# Side-chain replacements in a nanobody designed against a HicB-like antitoxin

Target, a bacterial HicB-like antitoxin domain-containing protein: MEYFYAVFTKEDDNVLVSIPDVEICETFGKTWNEAYEMGVDALAACLSEPETIVHPKSTRESLQADNPESEIVPIPVDESIRKKYTKTKRFNVIFPEDLLVRVDEYRAGAGMKRSQLLAEAAEQYLEAQV

Starting nanobody: QVQLQESGGGLVQAGGSLRLSCATSTHTSGIVIMAWFRQAPGKEREFVAVLARPSGKADYANSVKNRFTISRDNAKNTVYLQMNSLKPEDTAVYYCAASDSTYGYRYEERYDNWGQGTQVTVSS

This is the structural model for those sequences.
């Protein structure tokens, strides 16, 4: 089991999360608990990206010295977590325009990305096929 | 929803420089990354550069690495793209985008907030 240290910083109504050992792996939450959960998800997603091979190398002490007003929080990662996220692939599709408008209106109101909604919808449909 | 407005585009000779600006609305809470994309005629919109707000870290497409620099001015809520050593292949509409997540930052579908774009034309 490895630990990636995350830097948690309060900014207004948010807690910002940065994981310095991964090149660009950052998120936020409105509470400390939400920020931690978002940090775990962000780290797992970043580590699942193609060609992302990174291991923890920063120490808690060095990060704290560089970020005196932040909290340094260890996030544990093992092989099961590294394999949790499915690799993603970008591809082009032709989509009915009226349907796409409805999708975009719904997902914006629900706080979802287009790809997130479509993936969940596809998964739900496939599960219904028994 | 954050409003984004690009500026600074124009016509420049090959080898020249331009600086694009992307102004945000007055509130940046919930914005974790800001990015530039570009779209040449007949091509898909492609990633150019990204800046992570919390850390200040940046990443670039290989085609622009060492020629373009993304930076910010926190006092003005503005992100810049300094484009040096411009080539005719850099001709495109440049778009600014913002997201609350770094996951998949190279892919346009991860961004919900976009500007209207600014034209950059590099003559040979």
């Amino acid at each position: 089991m490895e630990y990636f240290y995350a830097v948690f910083t309060k900014e207004d109504d948010n807690v910002l999360v940065s994981i310095p050992d991964v090149e660009i792996c950052e998120t936020f939450g409105k509470t400390w608990n939400e920020a931690y959960e978002m940090g775990v998800d962000a780290l797992a997603a970043c580590l699942s990206e193609p060609e992302t091979i990174v291991h923890p190398k920063s120490t808690r002490e060095s990060l704290q010295a560089d970020n005196p007003e932040s909290e340094i929080v260890p996030i544990p990662v093992d092989e099961s977590i590294r394999k949790k996220y499915t690799k993603t692939k970008r591809f082009n599709v032709i989509f009915p325009e009226d349907l796409l408008v409805r999708v975009d209106e719904y997902r914006a109101g629900a706080g979802m990305k287009r790809s997130q909604l479509l993936a969940e919808a596809a998964e739900q449909y496939l599960e219904a096929q028994v | 929803q954050v409003q984004l407005q690009e500026s600074g585009g124009g016509l420049v000779q090959a080898g020249g420089s331009l600086r694009l600006s992307c102004a945000t609305s007055t509130h940046t809470s919930g914005i974790v990354i800001m990015a530039w994309f570009r779209q040449a005629p007949g091509k898909e919109r492609e990633f150019v550069a990204v800046l992570a707000r919390p850390s200040g870290k940046a990443d670039y497409a290989n085609s622009v690495k060492n020629r373009f620099t993304i930076s910010r001015d926190n006092a003005k809520n503005t992100v810049y793209l300094q484009m040096n050593s411009l080539k005719p292949e850099d001709t495109a509409v440049y778009y600014c985008a913002a997201s609350d997540s770094t996951y998949g930052y190279r892919y346009e579908e991860r961004y919900d907030n976009w500007g209207q774009g600014t034209q950059v034309t590099v003559s040979s």

The site combines target strands carrying L16 and E26 to F28, loops containing E23, I24 and E49, and a helix bearing A45. Initially, the nanobody's CDR1 lies against the strands, CDR2 meets target E26, and CDR3 reaches from target I24 to R90 and K113.

Every structure and outcome here is a prediction, and none rests on a binding measurement. Each round modifies the reference, the best design so far. Residues belong to the nanobody unless marked as the target's, and numbering is sequential along each chain rather than by an antibody scheme.

## 1. Positions 52, 104, 107 and 110

The replacements A52->N, G104->H, Y107->Q and R110->E give a large predicted loss. In the reference, A52 and Y107 rest against target E26 and R90, while the G104 backbone and R110 hydrogen-bond to target E49 and S115. The variant cannot be placed reliably, so the cause remains open.

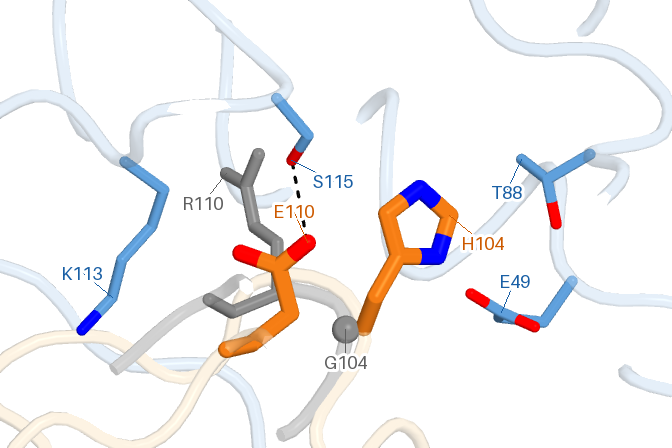
R110->E and G104->H with target E49, T88, K113 and S115; close-ups show old side chains in gray, new ones in orange and target residues in blue. In every panel, a dashed line is a polar contact in that particular model; only those that persist from model to model count as bonds in the text.

## 2. Positions 57 and 112

Combining K57->V with D112->L is predicted to be deleterious. K57 donates hydrogen bonds to the target backbone at P20 and E23, and D112 pairs with target R107 and K113. Hydrocarbon side chains can do neither, a plausible explanation, although no dependable model of the complex emerges.

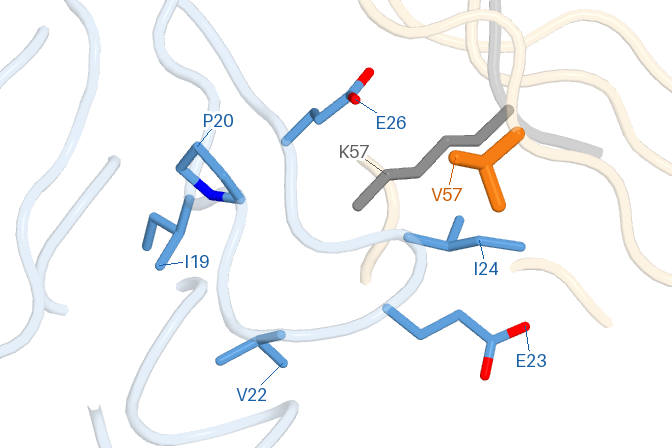
K57->V with target P20, V22, E23 and I24.

## 3. Positions 59 and 103

With D59->S and Y103->R, the modelled interface improves. D59 held a negative charge close to target E23, whereas serine hydrogen-bonds to that glutamate and contacts target I24. R103 keeps the tyrosine's packing against target A45 and E49, adding a salt bridge to E49 and hydrogen bonds to target S48 and the T86 backbone.

Both replacements suit an acidic surface, and together they apparently outweigh lost contacts such as the D100 salt bridge to target K113. This design becomes the reference.

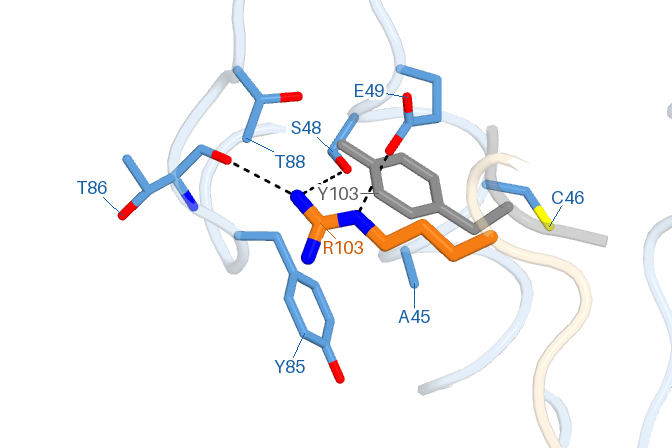
Y103->R with target A45, S48, E49, Y85 and T86.

## 4. Positions 32, 55, 59 and 112

The modelled interaction gets weaker with V32->I, S55->L, S59->T and D112->V. Leucine contacts target S18 but gives up the serine's hydrogen bonds to target E26, and I32 no longer meets target T27. T59 preserves the serine's contacts and position 112 stays unengaged, so suspicion falls on the replacements beside the strand.

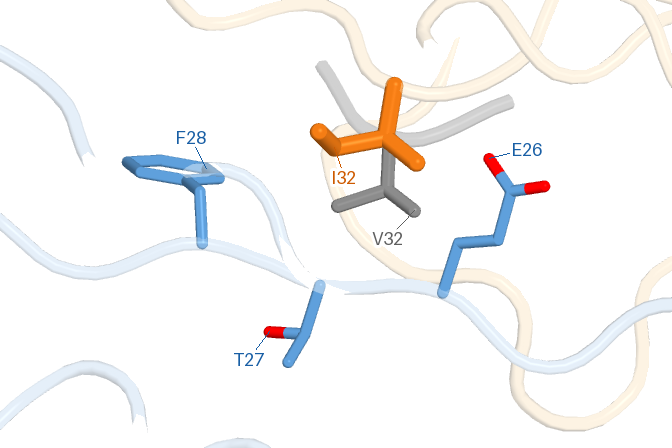
V32->I with target E26, T27 and F28.

## 5. Positions 29, 30, 104 and 111

S29->G, G30->H, G104->A and Y111->F are predicted to be strongly deleterious. The original residues only graze the target, and H30 actually adds contacts with target N14 and F28. However, the nanobody moves, separating S59 from target I24 and costing R103 its hydrogen bond to target S48. The new CDR1 contacts seemingly cannot compensate.

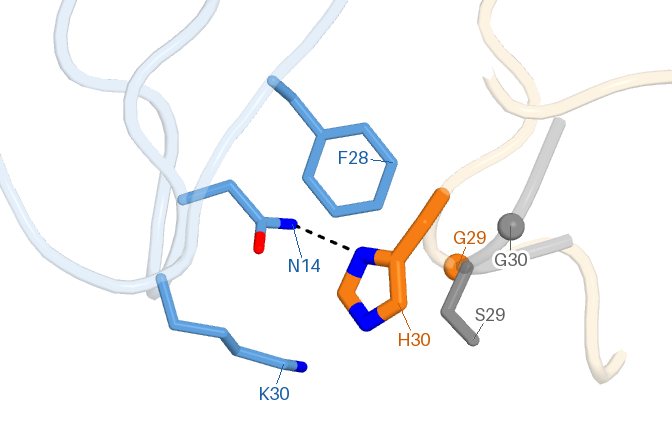
G30->H and S29->G with target N14, F28 and K30.

## 6. Positions 29, 30, 55 and 106

A predicted loss follows S29->I, G30->T, S55->R and R106->K. I29 remains peripheral, T30 settles against target F28, and K106 forms a salt bridge with target E51. Yet R55, despite its complementary charge, does not inherit the hydrogen bonds to target E26, suggesting that a short hydroxyl side chain fits better here.

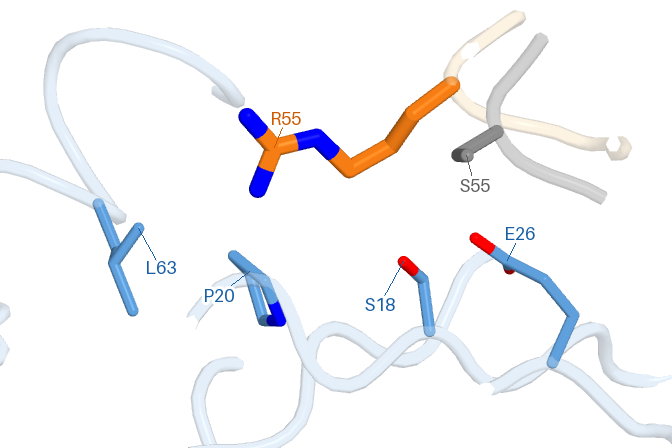
S55->R with target S18, P20 and E26.

## 7. Positions 30, 55, 105 and 107

The modelled interface deteriorates sharply with G30->Q, S55->D, Y105->F and Y107->L. No reliable binding geometry is found, so explanations are tentative. The tyrosine replacements remove hydroxyl groups from residues that hydrogen-bond to target E23 and E51, and D55 would bring negative charge next to target E26.

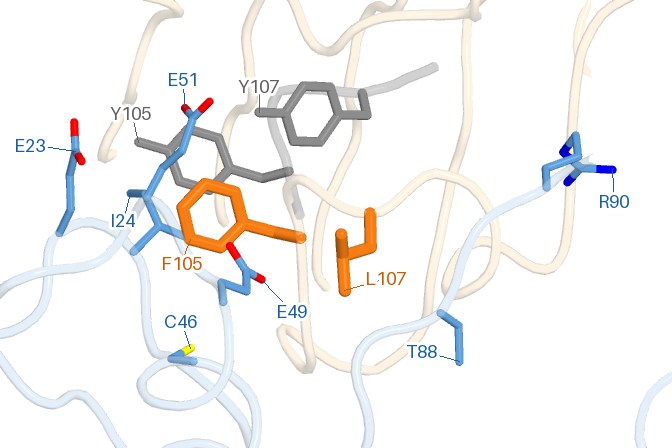
Y105->F and Y107->L with target E23, I24, E51 and R90.

## 8. Positions 59, 103, 110 and 112

The reversions S59->D and R103->Y, together with R110->E and D112->L, produce a predicted loss. E110 exchanges a salt bridge with target E49 for bridges to target R90 and K113, and L112 contacts target M112 and K113. Meanwhile, D59 again confronts target E23, and Y103 cannot pair ionically with E49. Engaging the basic residues appears a poor substitute for complementing the acidic ones.

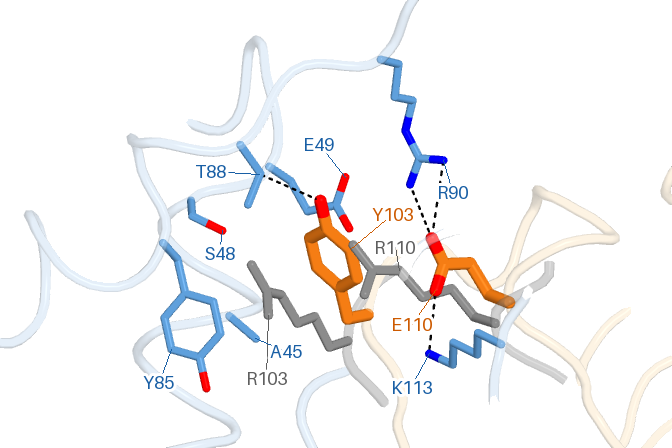
R103->Y and R110->E with target S48, E49, T88, R90 and K113.

## 9. Positions 54, 59, 102 and 108

Introducing P54->F, S59->D, T102->I and E108->N makes the modelled interaction weaker. F54 adds a backbone hydrogen bond to target E26, and position 108 remains free. I102 contacts target I24 and C46 but loses the threonine's hydrogen bonds to the target backbone at I24 and E26. D59 also forfeits the bond to target E23, so either polar loss could be responsible.

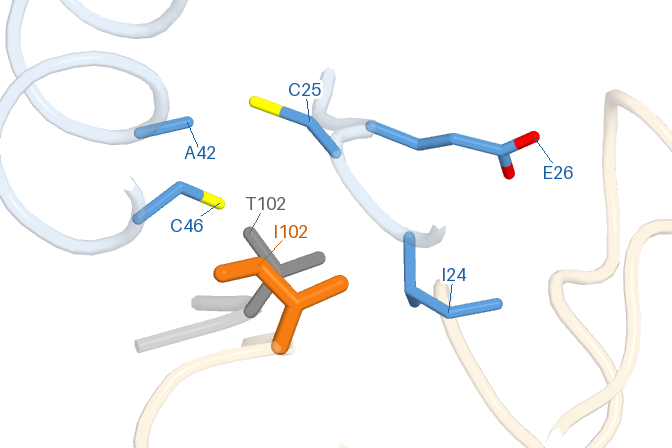
T102->I with target I24, C25, E26 and C46.

## 10. Positions 31, 33, 55 and 103

I31->L, I33->M, S55->G and R103->I bring a large predicted loss. Both original isoleucines make only marginal contact, whereas S55 and R103 bond to target E26 and E49. Removing those polar side chains may be the cause, but the variant's placement is too uncertain to tell.

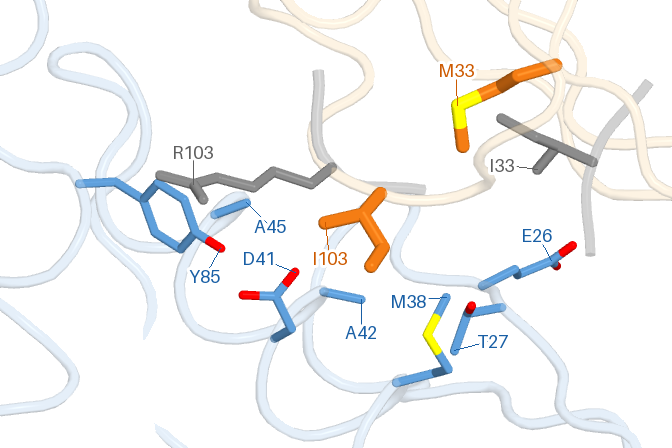
R103->I and I33->M with target E26, T27, M38, A45 and Y85.

## 11. Positions 31, 59, 107 and 112

With I31->L, S59->G, Y107->G and D112->Q, the modelled interaction gets much weaker. L31 and Q112 make no lasting contact. The glycines surrender the S59 hydrogen bond to target E23 and the hold of Y107 on target E51 and R90. Perhaps for lack of these supports, the nanobody repositions, and R103 pairs with target D41.

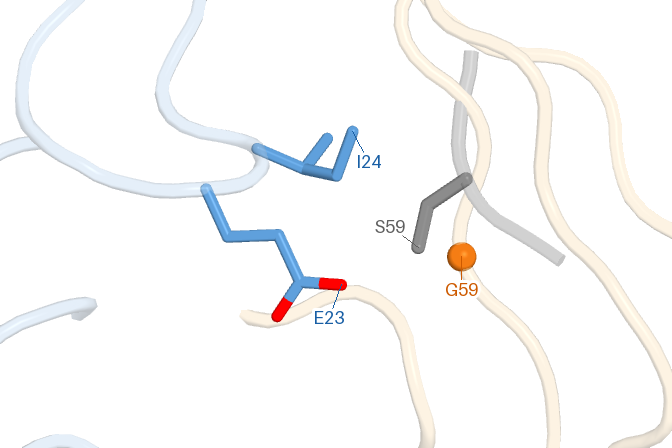
S59->G with target E23 and I24.

## 12. Positions 54 and 112

The pair P54->F and D112->L is predicted to be neutral. Like proline, F54 lies against target L16, and it also reaches target F28. Its backbone, which unlike proline's carries an amide hydrogen, bonds to target E26. V32 loses contact with target T27, and position 112 stays unengaged. Phenylalanine seems tolerated, but the reference is unchanged.

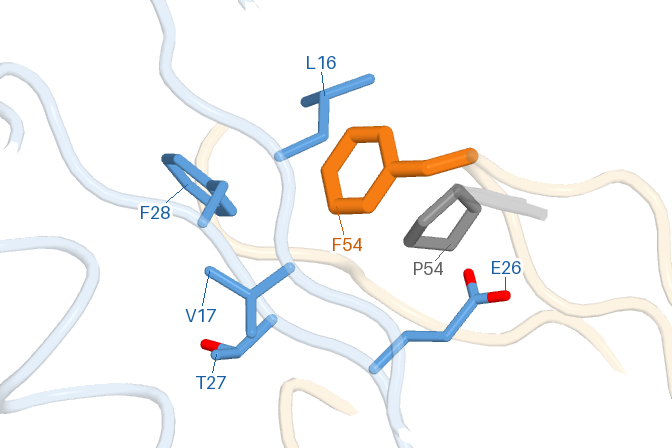
P54->F with target L16, E26, T27 and F28.

## 13. Positions 59 and 110

The modelled interface deteriorates after S59->P and R110->F. Proline still rests against target E23 and I24 but offers no hydrogen bond. F110 merely brushes target K113, where arginine formed a salt bridge with target E49. Both replacements remove a partner for a glutamate, which probably contributes.

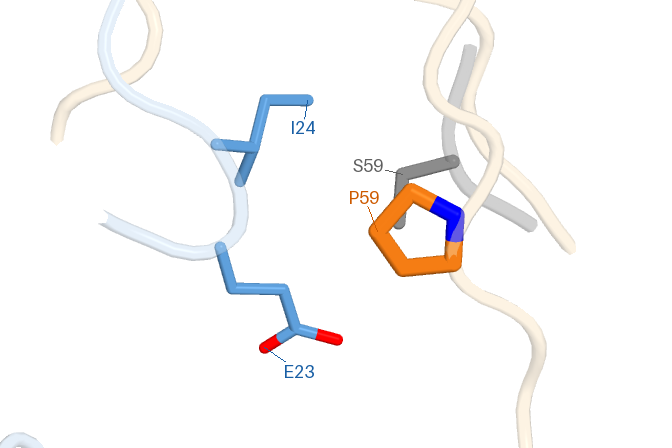
S59->P with target E23 and I24.

## 14. Positions 30, 52, 54 and 59

G30->L, A52->G, P54->F and S59->R yield a predicted gain. L30 supplies nonpolar surface against target F28, and R59 turns the hydrogen bond with target E23 into a salt bridge. F54 keeps the contact with target L16 and bonds to target E26 through its backbone, while G52 touches E26 more lightly than alanine did.

The nanobody resettles, possibly using the room glycine leaves. R53 and T102 gain backbone hydrogen bonds to target E26, and S101 bonds to target T27, although R103 releases target S48. No single replacement can be credited, and all four pass into the new reference.

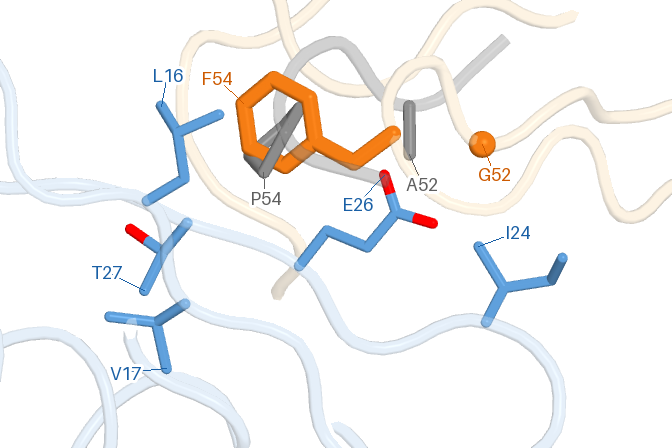
P54->F and A52->G with target L16, I24, E26 and T27.

## 15. Positions 33, 59, 104 and 105

The set I33->L, R59->K, G104->L and Y105->R is predicted to be markedly deleterious. R105 gains a salt bridge with target E49 but abandons the tyrosine's packing against target I24, from which L33 and V50 also withdraw. K59 fails to retain the salt bridge with target E23, and L104 finds no partner. Added charge apparently cannot offset uncovering this hydrophobic residue.

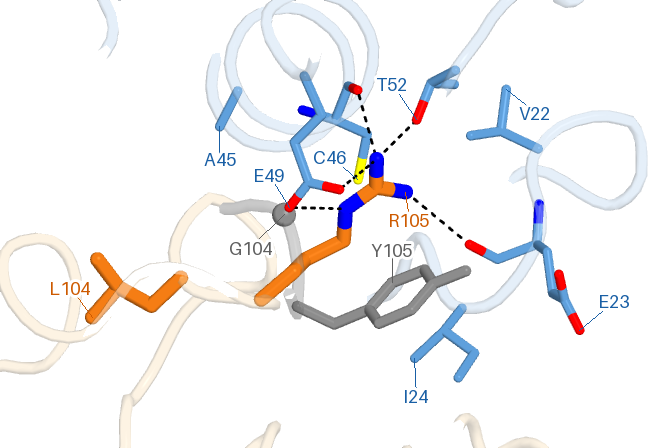
Y105->R and G104->L with target E23, I24, C46, E49 and T52.

## 16. Positions 107 and 110

Y107->F and R110->F result in a large predicted loss. Y107 hydrogen-bonds to target E51, while R110 bonds to target S48 and the A45 backbone and pairs with target E49. The phenylalanines instead lie against target R90 and T88. The T102 backbone pairing with target E26 also disappears, suggesting that these polar side chains help position the whole CDR3.

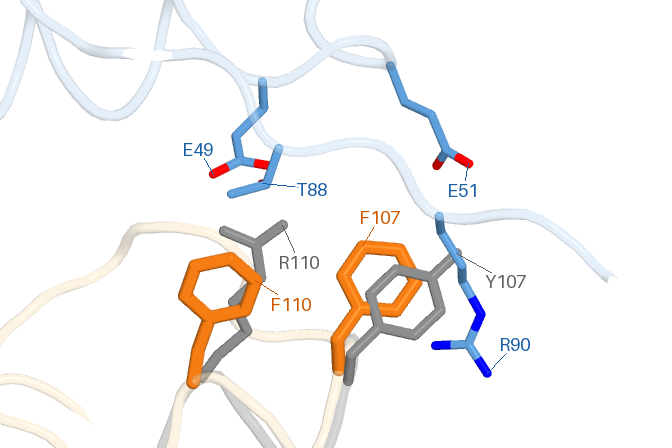
R110->F and Y107->F, with the old binder laid onto the new pose, beside target E49, E51, T88 and R90.

## The resulting design and the target's preferences

The best design is that of round 14: QVQLQESGGGLVQAGGSLRLSCATSTHTSLIVIMAWFRQAPGKEREFVAVLGRFSGKARYANSVKNRFTISRDNAKNTVYLQMNSLKPEDTAVYYCAASDSTRGYRYEERYDNWGQGTQVTVSS

It carries G30->L, A52->G, P54->F, D59->R and Y103->R. Its predicted gain over the start is large, and its interface is modelled with moderate confidence.

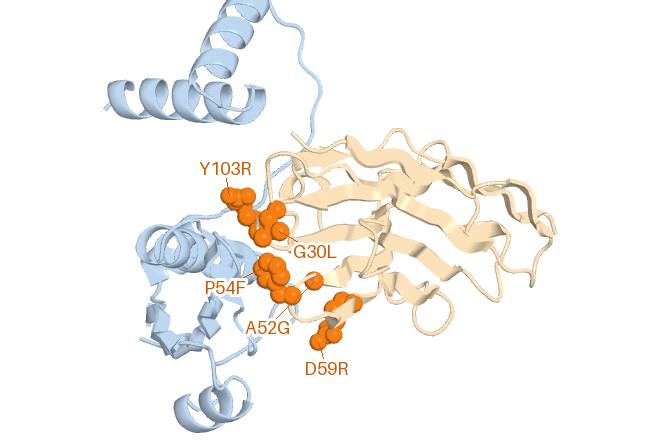
The whole final complex, with the target in pale blue, the binder in pale orange and side chains that differ from the start as orange spheres.

The predictions favor a binder that bonds along the target strand around E26, using the backbone of residues 53 to 55 and the small hydroxyl-bearing residues S55, S101 and T102. They favor nonpolar cover nearby, with L30 and V32 on target F28, F54 on target L16, and I33, V50 and Y105 on target I24. The acidic loops are best met by positive charge and hydrogen-bond donors: R59 and Y105 for target E23, R106 and R110 for target E49, and Y107 for target E51. R103 ultimately contributes packing against target A45.

The predictions disfavor aspartate at 59, replacing S55, enlarging G104, and removing the polar groups at 102, 107 or 110. Because replacements always came in combination, these preferences remain inferences from recurring patterns and modelled contacts.